Client: The target is a WG repeat-containing protein from Campylobacter: MGLLDNNLRTILEPKFDYIDEKFNNGFVKIRFNDKYGFISEKGEIIEPQFDKIWNFENNIAKVLINQEIKFINTKGEFVE

The starting binder is a nanobody: EVQLVESGGGLVQAGGSLRLSCVASGITISNNLLAWYRQPPGNERDWVATIIRGLTVYADSVKGRFTVSRDNAKNTLYLQMNSLEPEDTATYYCWDRQNNIWGQGTLVTVSS

Predicted structure:
Amino acid sequence: MGLLDNNLRTILEPKFDYIDEKFNNGFVKIRFNDKYGFISEKGEIIEPQFDKIWNFENNIAKVLINQEIKFINTKGEFVE
Amino acid sequence: EVQLVESGGGLVQAGGSLRLSCVASGITISNNLLAWYRQPPGNERDWVATIIRGLTVYADSVKGRFTVSRDNAKNTLYLQMNSLEPEDTATYYCWDRQNNIWGQGTLVTVSS
Repeated sequence: MGLLDNNLRTILEPKFDYIDEKFNNGFVKIRFNDKYGFISEKGEIIEPQFDKIWNFENNIAKVLINQEIKFINTKGEFVE
Repeated sequence: EVQLVESGGGLVQAGGSLRLSCVASGITISNNLLAWYRQPPGNERDWVATIIRGLTVYADSVKGRFTVSRDNAKNTLYLQMNSLEPEDTATYYCWDRQNNIWGQGTLVTVSS
């Protein structure tokens, strides 16, 4: 119990292996296992899931997923 | 088991300074996404600042006046508040995004 609890608690840190150097338009880019996502300045996470991402502009970001260009809102939901 | 406890609030005159503390237990704060929020009397909680690893970002209303920092040895997050204004009056909360826990809050009252 104690060993697993301590080890598991330490392992439950944020799941990304890279974070960009600064926020752009309220978001910072993150990467985990060669997939990209975002963290917002208010602490919301768009989980790493995209093959490529571009910065948010006007609350919309372009992403590449499954060889398709798509657009997401600030909650990570596809638009249109 | 994971707890966040804020302290350091109090009464201060406009133009003054105050340093809030958020002591974390059950987690190591150096890698967590932590934030300060505040709730003015009769209003909703407003975002103040976020820290993730070494990266920090501030709401426009506090930029240049407030500074977030951490002391890993004490497992403590700080909010240094300078040039305080009456509109900064609020209960200040720290938030751990990964565990989705809040502290109890610490009241800051800024008098003119």

Where do they meet?

Consultant: On a patch of target strands and loops. The binder's CDR2 loop covers hydrophobic target residues Phe16, Ile19, Phe23 and Val28, while binder Tyr37, Trp47, Thr50 and Arg97 hydrogen-bond to the target backbone from Glu41 to Gly43. Numbering is sequential along each chain and follows no antibody scheme. None of these binders has been made or tested; all structures and outcomes are computed.

Client: Each step makes swaps in the running best, initially the starting binder. Is p.Arg53Gly in CDR2 with p.Arg97Phe in CDR3 a gain or a loss for binding?

Consultant: A large predicted loss, with no reliable pose. The swaps remove the side chains that touch target Phe16 and Ile45 and hydrogen-bond to the Gly43 backbone. Either removal could be responsible.

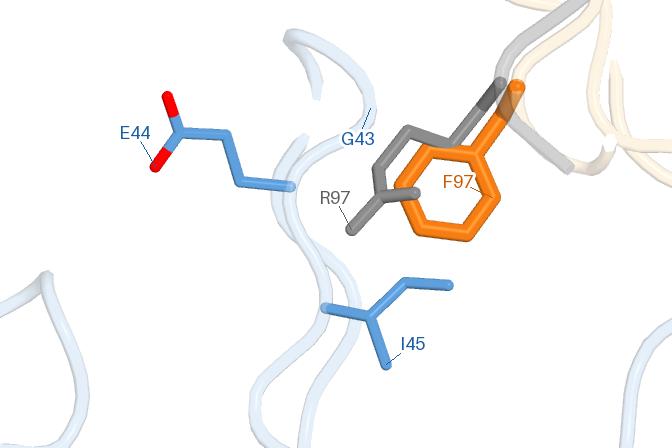
The p.Arg97Phe swap is overlaid on the earlier pose, with the old side chain gray, the new one orange, and target Gly43, Glu44 and Ile45 blue. Dashes in these pictures mark polar contacts in a single prediction; the text counts only contacts that most of the models share.

Client: Tell me if p.Arg53Phe with p.Val57Ile, both in CDR2, compromises binding.

Consultant: Yes, predicted binding is badly compromised. Binder Arg53 rests on target Phe16, and binder Val57 on target Phe23 and Glu41. More hydrophobic side chains might seem to suit those rings, but the variant cannot be placed with confidence.

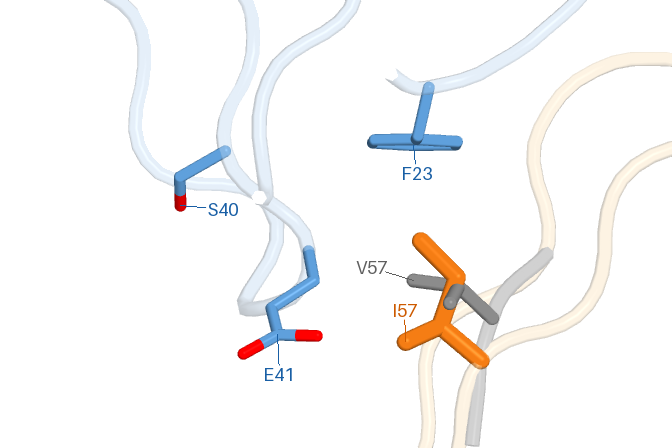
The p.Val57Ile swap is shown with target Phe23, Ser40 and Glu41.

Client: Should p.Leu33Tyr in CDR1 with p.Leu55Phe in CDR2 be considered a gain-of-binding variant?

Consultant: No, it is expected to lose heavily. Binder Leu33 lies against target Gly43, and binder Leu55 against target Phe23 and Val28. With aromatic replacements no dependable pose emerges, perhaps because at least one ring is too bulky.

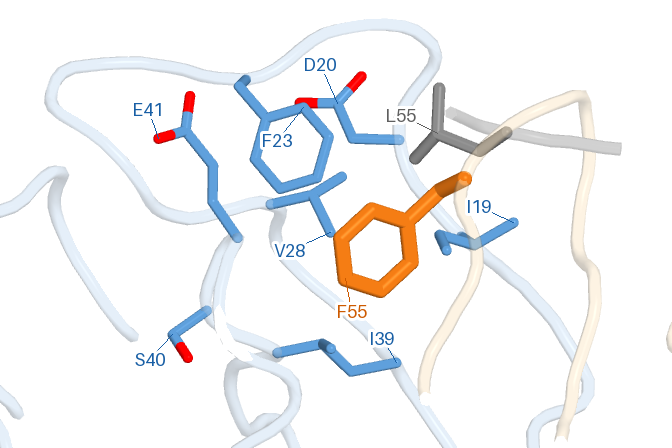
The p.Leu55Phe swap appears with target Ile19, Phe23 and Val28.

Client: In your view, is p.Arg97Pro alone a gain or a loss?

Consultant: Seemingly a gain, as modelled, and it becomes the running best. Proline gives up the hydrogen bond to target Gly43 but nestles against Gly43 and Ile45; its ring may hold CDR3 in a suitable shape. Binder Val2, Leu33 and Arg53 also pick up target Leu12, Ile45 and Ile19 respectively, while binder Leu55 leaves target Val28.

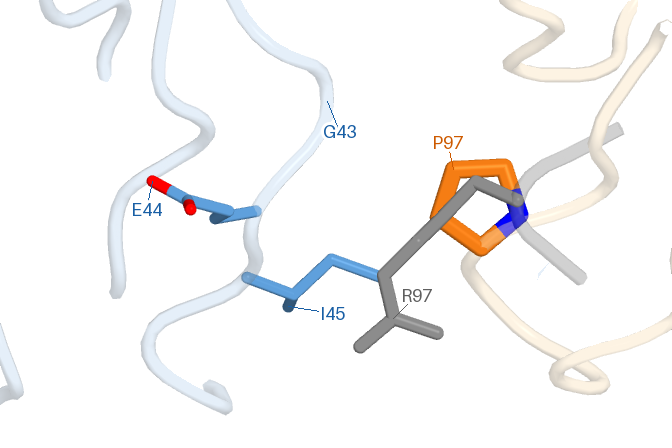
The p.Arg97Pro swap is shown with target Gly43, Glu44 and Ile45.

Client: Tell me if p.Asn32Trp in CDR1 with p.Thr50Gln in CDR2 compromises binding.

Consultant: Yes, severely in the prediction, leaving no trustworthy pose. Binder Asn32 only grazes target Leu12 and Pro14, whereas binder Thr50 hydrogen-bonds to the target's Glu41 backbone. Glutamine may overshoot that partner, or tryptophan may not fit.

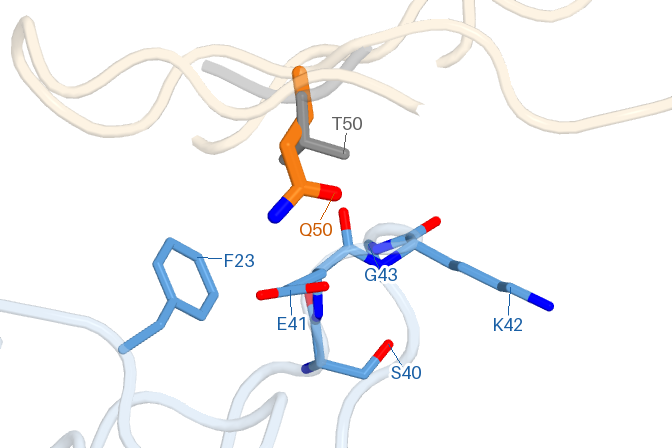
The p.Thr50Gln swap is overlaid on the earlier pose by target Phe23 and Glu41.

Client: Does p.Thr28Leu with p.Ala35Lys, both in CDR1, count as a gain of binding?

Consultant: No, computed binding falls sharply and the pose is uncertain. Binder Thr28 just brushes target Ile11, as binder Ala35 does target Lys42. A lysine there could bring crowding and like charges together, though its effect is not isolated.

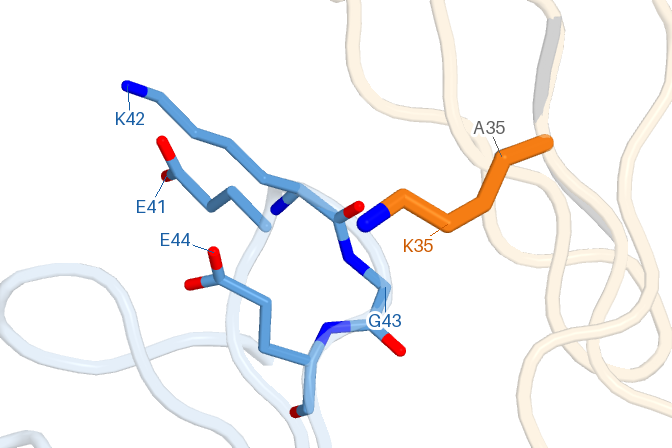
The p.Ala35Lys swap is overlaid on the earlier pose by target Glu41 through Glu44.

Client: Is p.Gly26Met in CDR1 with p.Arg53Gly a gain or a loss?

Consultant: A large modelled loss, without a credible pose. Binder Gly26 shares a backbone hydrogen bond with target Leu12, which may rely on glycine's flexibility. Binder Arg53 now covers target Phe16 and Ile19, and glycine has no side chain to do that.

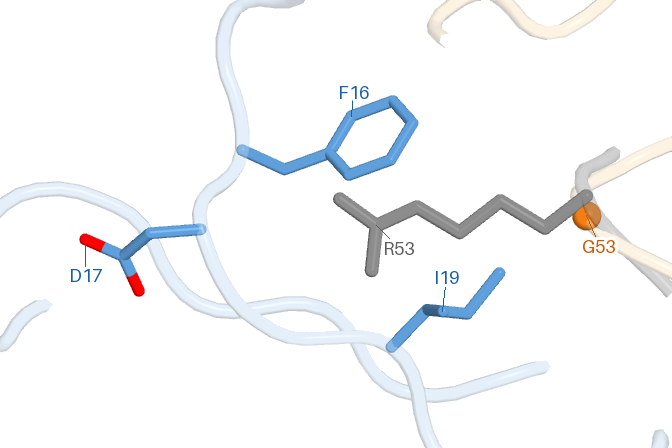
The p.Arg53Gly swap is overlaid on the earlier pose by target Phe16, Asp17 and Ile19.

Client: Tell me if p.Ile27Asn in CDR1 with p.Val57Lys compromises binding.

Consultant: No, predicted binding is about the same, so the running best stays. Binder Lys57 keeps valine's contacts with target Phe23 and Glu41, and binder Asn27 settles on target Leu12, which isoleucine only skims. Binder Ile52 gains target Phe23 while binder Leu55 loses target Ile19, possibly an even trade.

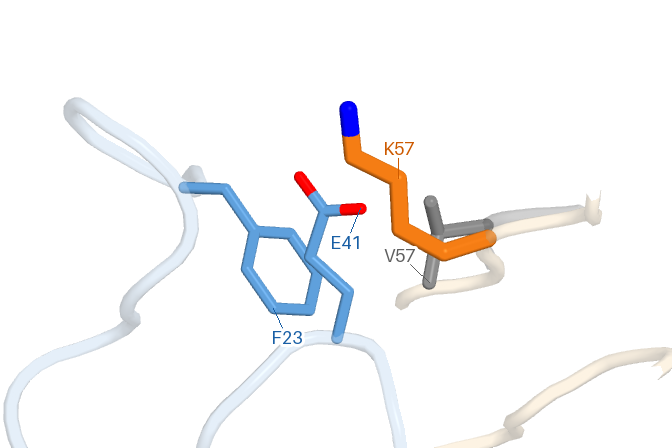
The p.Val57Lys swap appears with target Phe23 and Glu41.

Client: Should p.Gly26Met with p.Thr50Val be considered a gain of binding?

Consultant: No, a steep loss is predicted, with no settled pose. Valine matches threonine's shape but lacks the hydroxyl for bonding to target Glu41. Methionine may also disturb the backbone bond to target Leu12, so the cause stays open.

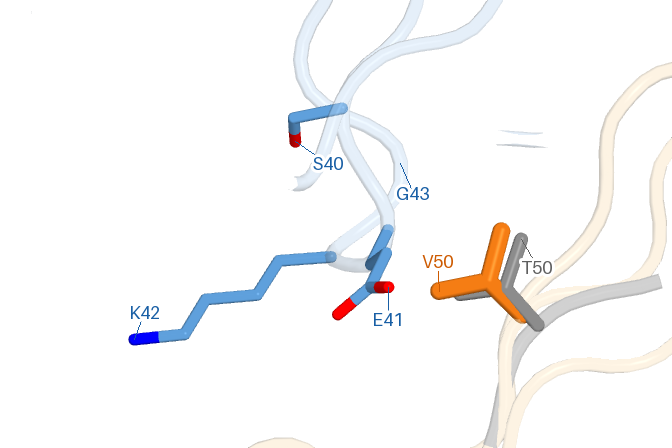
The p.Thr50Val swap is overlaid on the earlier pose by target Ser40 through Gly43.

Client: Is p.Thr50Ile with p.Leu55Trp a gain or a loss?

Consultant: Seemingly a large loss, with no convincing computed pose. Isoleucine also cannot make threonine's hydrogen bond. Tryptophan may additionally crowd the spot where binder Leu55 meets target Ile19, Glu21, Lys22 and Phe23.

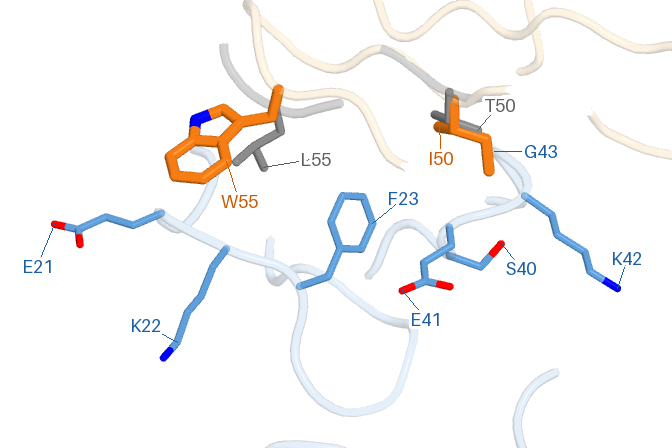
The p.Leu55Trp and p.Thr50Ile swaps are overlaid on the earlier pose by target Lys22, Phe23 and Glu41.

Client: Tell me if p.Asn32Asp with p.Leu55Asp compromises binding.

Consultant: It doesn't; it strengthens predicted binding, and both swaps join the running best. Binder Asp55 keeps leucine's contacts with target Lys22 and Phe23 and adds a hydrogen bond to the Phe23 backbone. Binder Asp32 only grazes target Phe16.

The pose shifts: binder Leu33 moves from target Gly43 and Ile45 to Ile19, binder Thr50 and Ile52 reach target Phe23 and Glu21 respectively, and binder Val2 leaves target Leu12. A short carboxylate plausibly suits an exposed backbone beside a lysine, but neither swap can be credited separately.

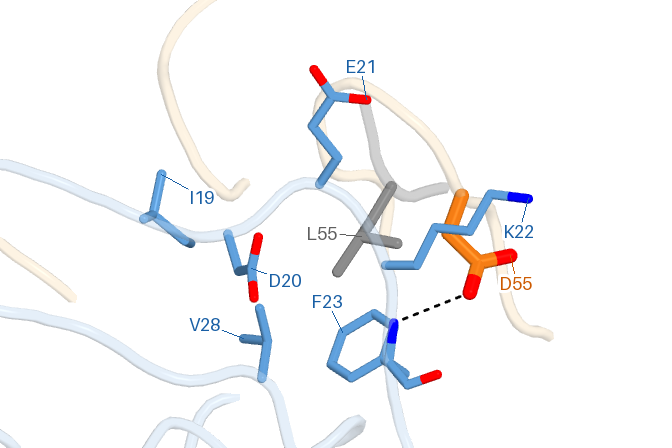
The p.Leu55Asp swap is shown with target Glu21, Lys22 and Phe23.

Client: Is p.Gln98Asn in CDR3 a gain-of-binding variant?

Consultant: No, expected binding drops steeply and the pose becomes unreliable. Binder Gln98 lies along target Lys15 and Phe16 and hydrogen-bonds to the latter's backbone. Asparagine carries the same amide on a chain one carbon shorter, so reach probably matters.

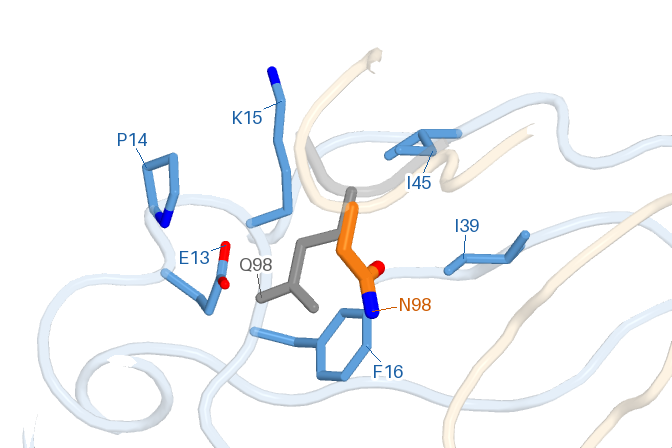
The p.Gln98Asn swap is overlaid on the earlier pose by target Pro14, Lys15 and Phe16.

Client: Would you call p.Gly54Leu with p.Asp55Gln, both in CDR2, a gain or a loss?

Consultant: Seemingly neither; a predicted wash, and the pair is not kept. Binder Leu54 retains glycine's backbone bond to target Glu21 and adds packing there. Binder Gln55 reproduces aspartate's contacts, suggesting that the bond to target Phe23 matters more than the charge.

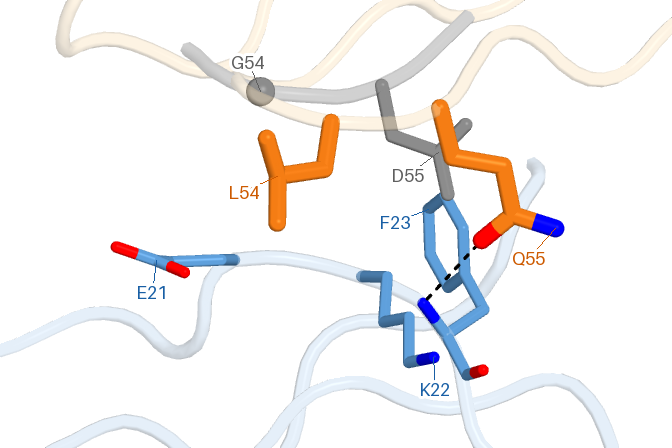
The p.Asp55Gln and p.Gly54Leu swaps appear with target Glu21, Lys22 and Phe23.

Client: Tell me if p.Gly54Phe alone compromises binding.

Consultant: Yes, modelled binding suffers greatly, and no clear pose remains. Leucine preserves the backbone bond to target Glu21 in the previous step, so glycine itself seems dispensable. The larger, rigid ring may be what cannot fit.

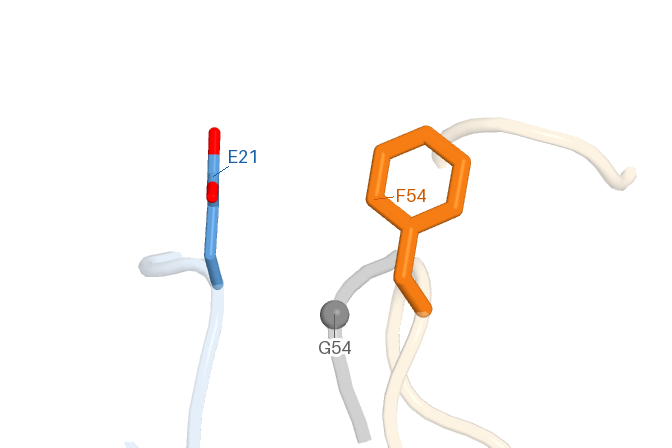
The p.Gly54Phe swap is overlaid on the earlier pose by target Glu21.

Client: Should p.Asp32Pro with p.Val57Ile be considered a gain of binding?

Consultant: No, it is predicted to bind far worse. Yet binder Pro32 rests on target Ile19, where aspartate only brushes Phe16, and binder Ile57 retains target Phe23 and Glu41. The contacts do not explain this loss.

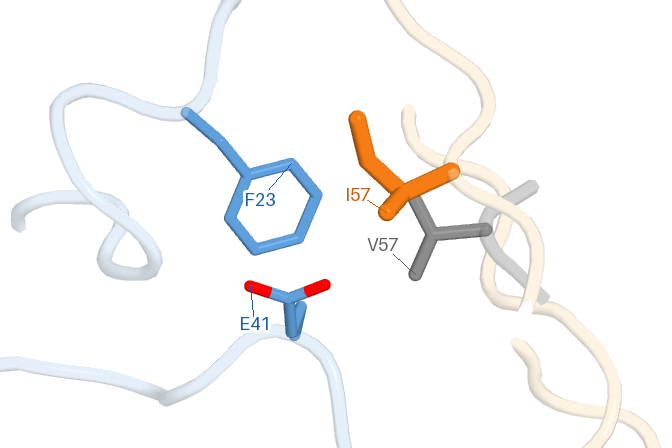
The p.Val57Ile swap is shown with target Phe23 and Glu41.

Client: Is p.Thr50Glu with p.Pro97Glu a gain or a loss?

Consultant: A heavy computed loss, with the binder's placement unresolved. Binder Thr50 touches target Phe23 and bonds to the Glu41 backbone, while binder Pro97 sits on target Gly43. Long, acidic replacements probably suit these close contacts poorly, especially near target Glu41 and Glu44.

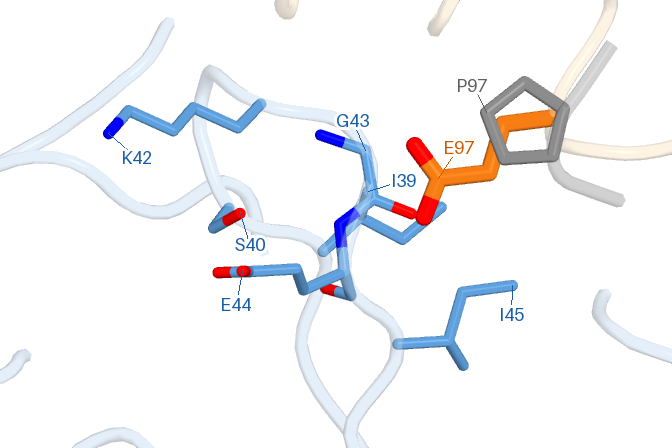
The p.Pro97Glu swap is overlaid on the earlier pose by target Gly43, Glu44 and Ile45.

Client: Tell me if p.Pro97Ser alone compromises binding.

Consultant: Yes, predicted binding is much weaker, with no reliable pose. Smallness is apparently not enough beside target Gly43. Serine lacks proline's rigidity and the hydrocarbon surface that both proline and arginine offer, and either could matter.

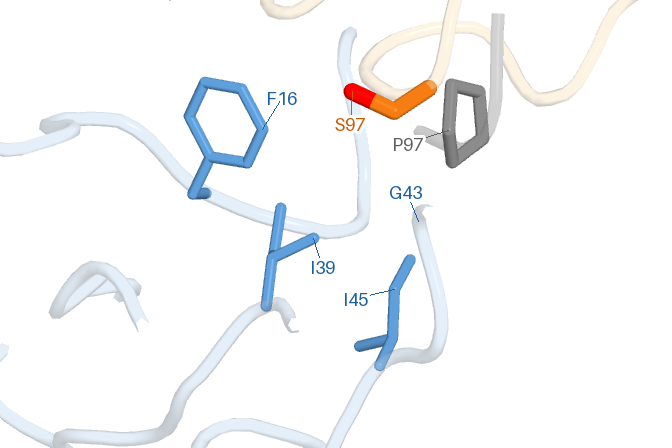
The p.Pro97Ser swap is overlaid on the earlier pose by target Ile39, Gly43 and Ile45.

Client: Does p.Thr28Tyr in CDR1 with p.Trp95Tyr in CDR3 count as a gain of binding?

Consultant: No, the modelled effect is about neutral, and the running best stands. Binder Tyr28 finds target Ile11 where threonine has no steady partner, but binder Tyr95 loses tryptophan's contact with target Gly43. In a shifted pose, binder Val2 and Gly26 regain target Leu12 while binder Leu33 loses target Ile19. These changes may cancel.

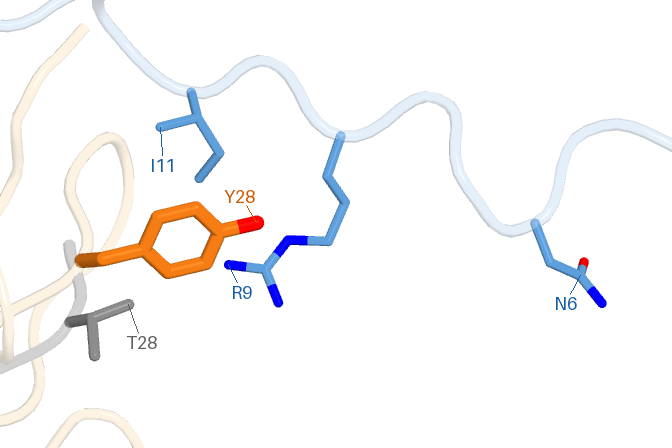
The p.Thr28Tyr swap appears with target Asn6, Arg9 and Ile11.

Client: Is p.Leu33Met with p.Gln98Arg a gain or a loss?

Consultant: A predicted gain, and both are kept. Binder Met33 covers target Ile19 and Ile39, as leucine does. Binder Arg98 preserves glutamine's packing and hydrogen bond at target Phe16, and replaces packing on target Lys15 with a backbone-to-backbone bond. That bond or methionine's flexible fit could help; the step does not separate them.

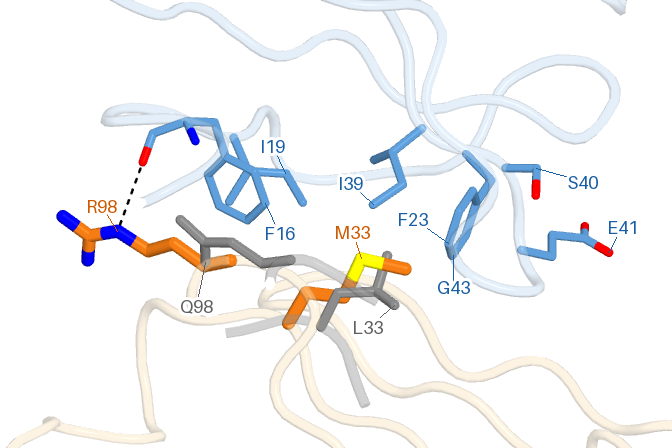
The p.Leu33Met and p.Gln98Arg swaps are shown with target Phe16, Ile19 and Ile39.

Client: Which design is best overall?

Consultant: The one carrying p.Asn32Asp, p.Leu33Met, p.Leu55Asp, p.Arg97Pro and p.Gln98Arg. It is predicted to bind far better than the start, with a confidently modelled interface: EVQLVESGGGLVQAGGSLRLSCVASGITISNDMLAWYRQPPGNERDWVATIIRGDTVYADSVKGRFTVSRDNAKNTLYLQMNSLEPEDTATYYCWDPRNNIWGQGTLVTVSS

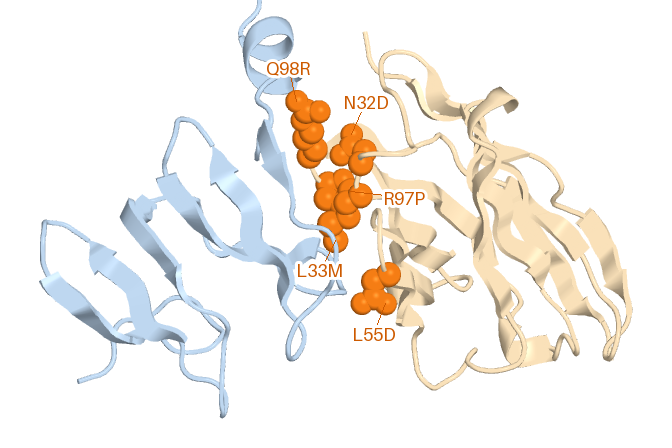
The whole final complex shows the target in pale blue and the binder in pale orange, with side chains that differ from the start as orange spheres.

Client: What does this target want from a binder?

Consultant: The predictions favor hydrogen bonds to three stretches of its backbone. Binder Tyr37 and Trp47 in the framework, together with Thr50, hold target Glu41 and Lys42. Binder Gly54 and Asp55 hold target Glu21 and Phe23, supported by a salt bridge from binder Arg53 to that glutamate. Binder Arg98 holds target Lys15 and Phe16. Around these bonds, binder Met33, Ile52 and Val57 cover the hydrophobic patch, and binder Trp95 rests on target Gly43.

On the binder, they favor a polar hydrogen-bonding side chain at 55, a long polar one at 98, a nonaromatic hydrophobic one at 33, and proline at 97. They disfavor Phe54, Ser97 and Asn98, each seen alone. With less certainty, since those swaps come in pairs, they also argue against replacing Thr50 or Arg53, putting isoleucine at 57, or placing aromatic rings at 55.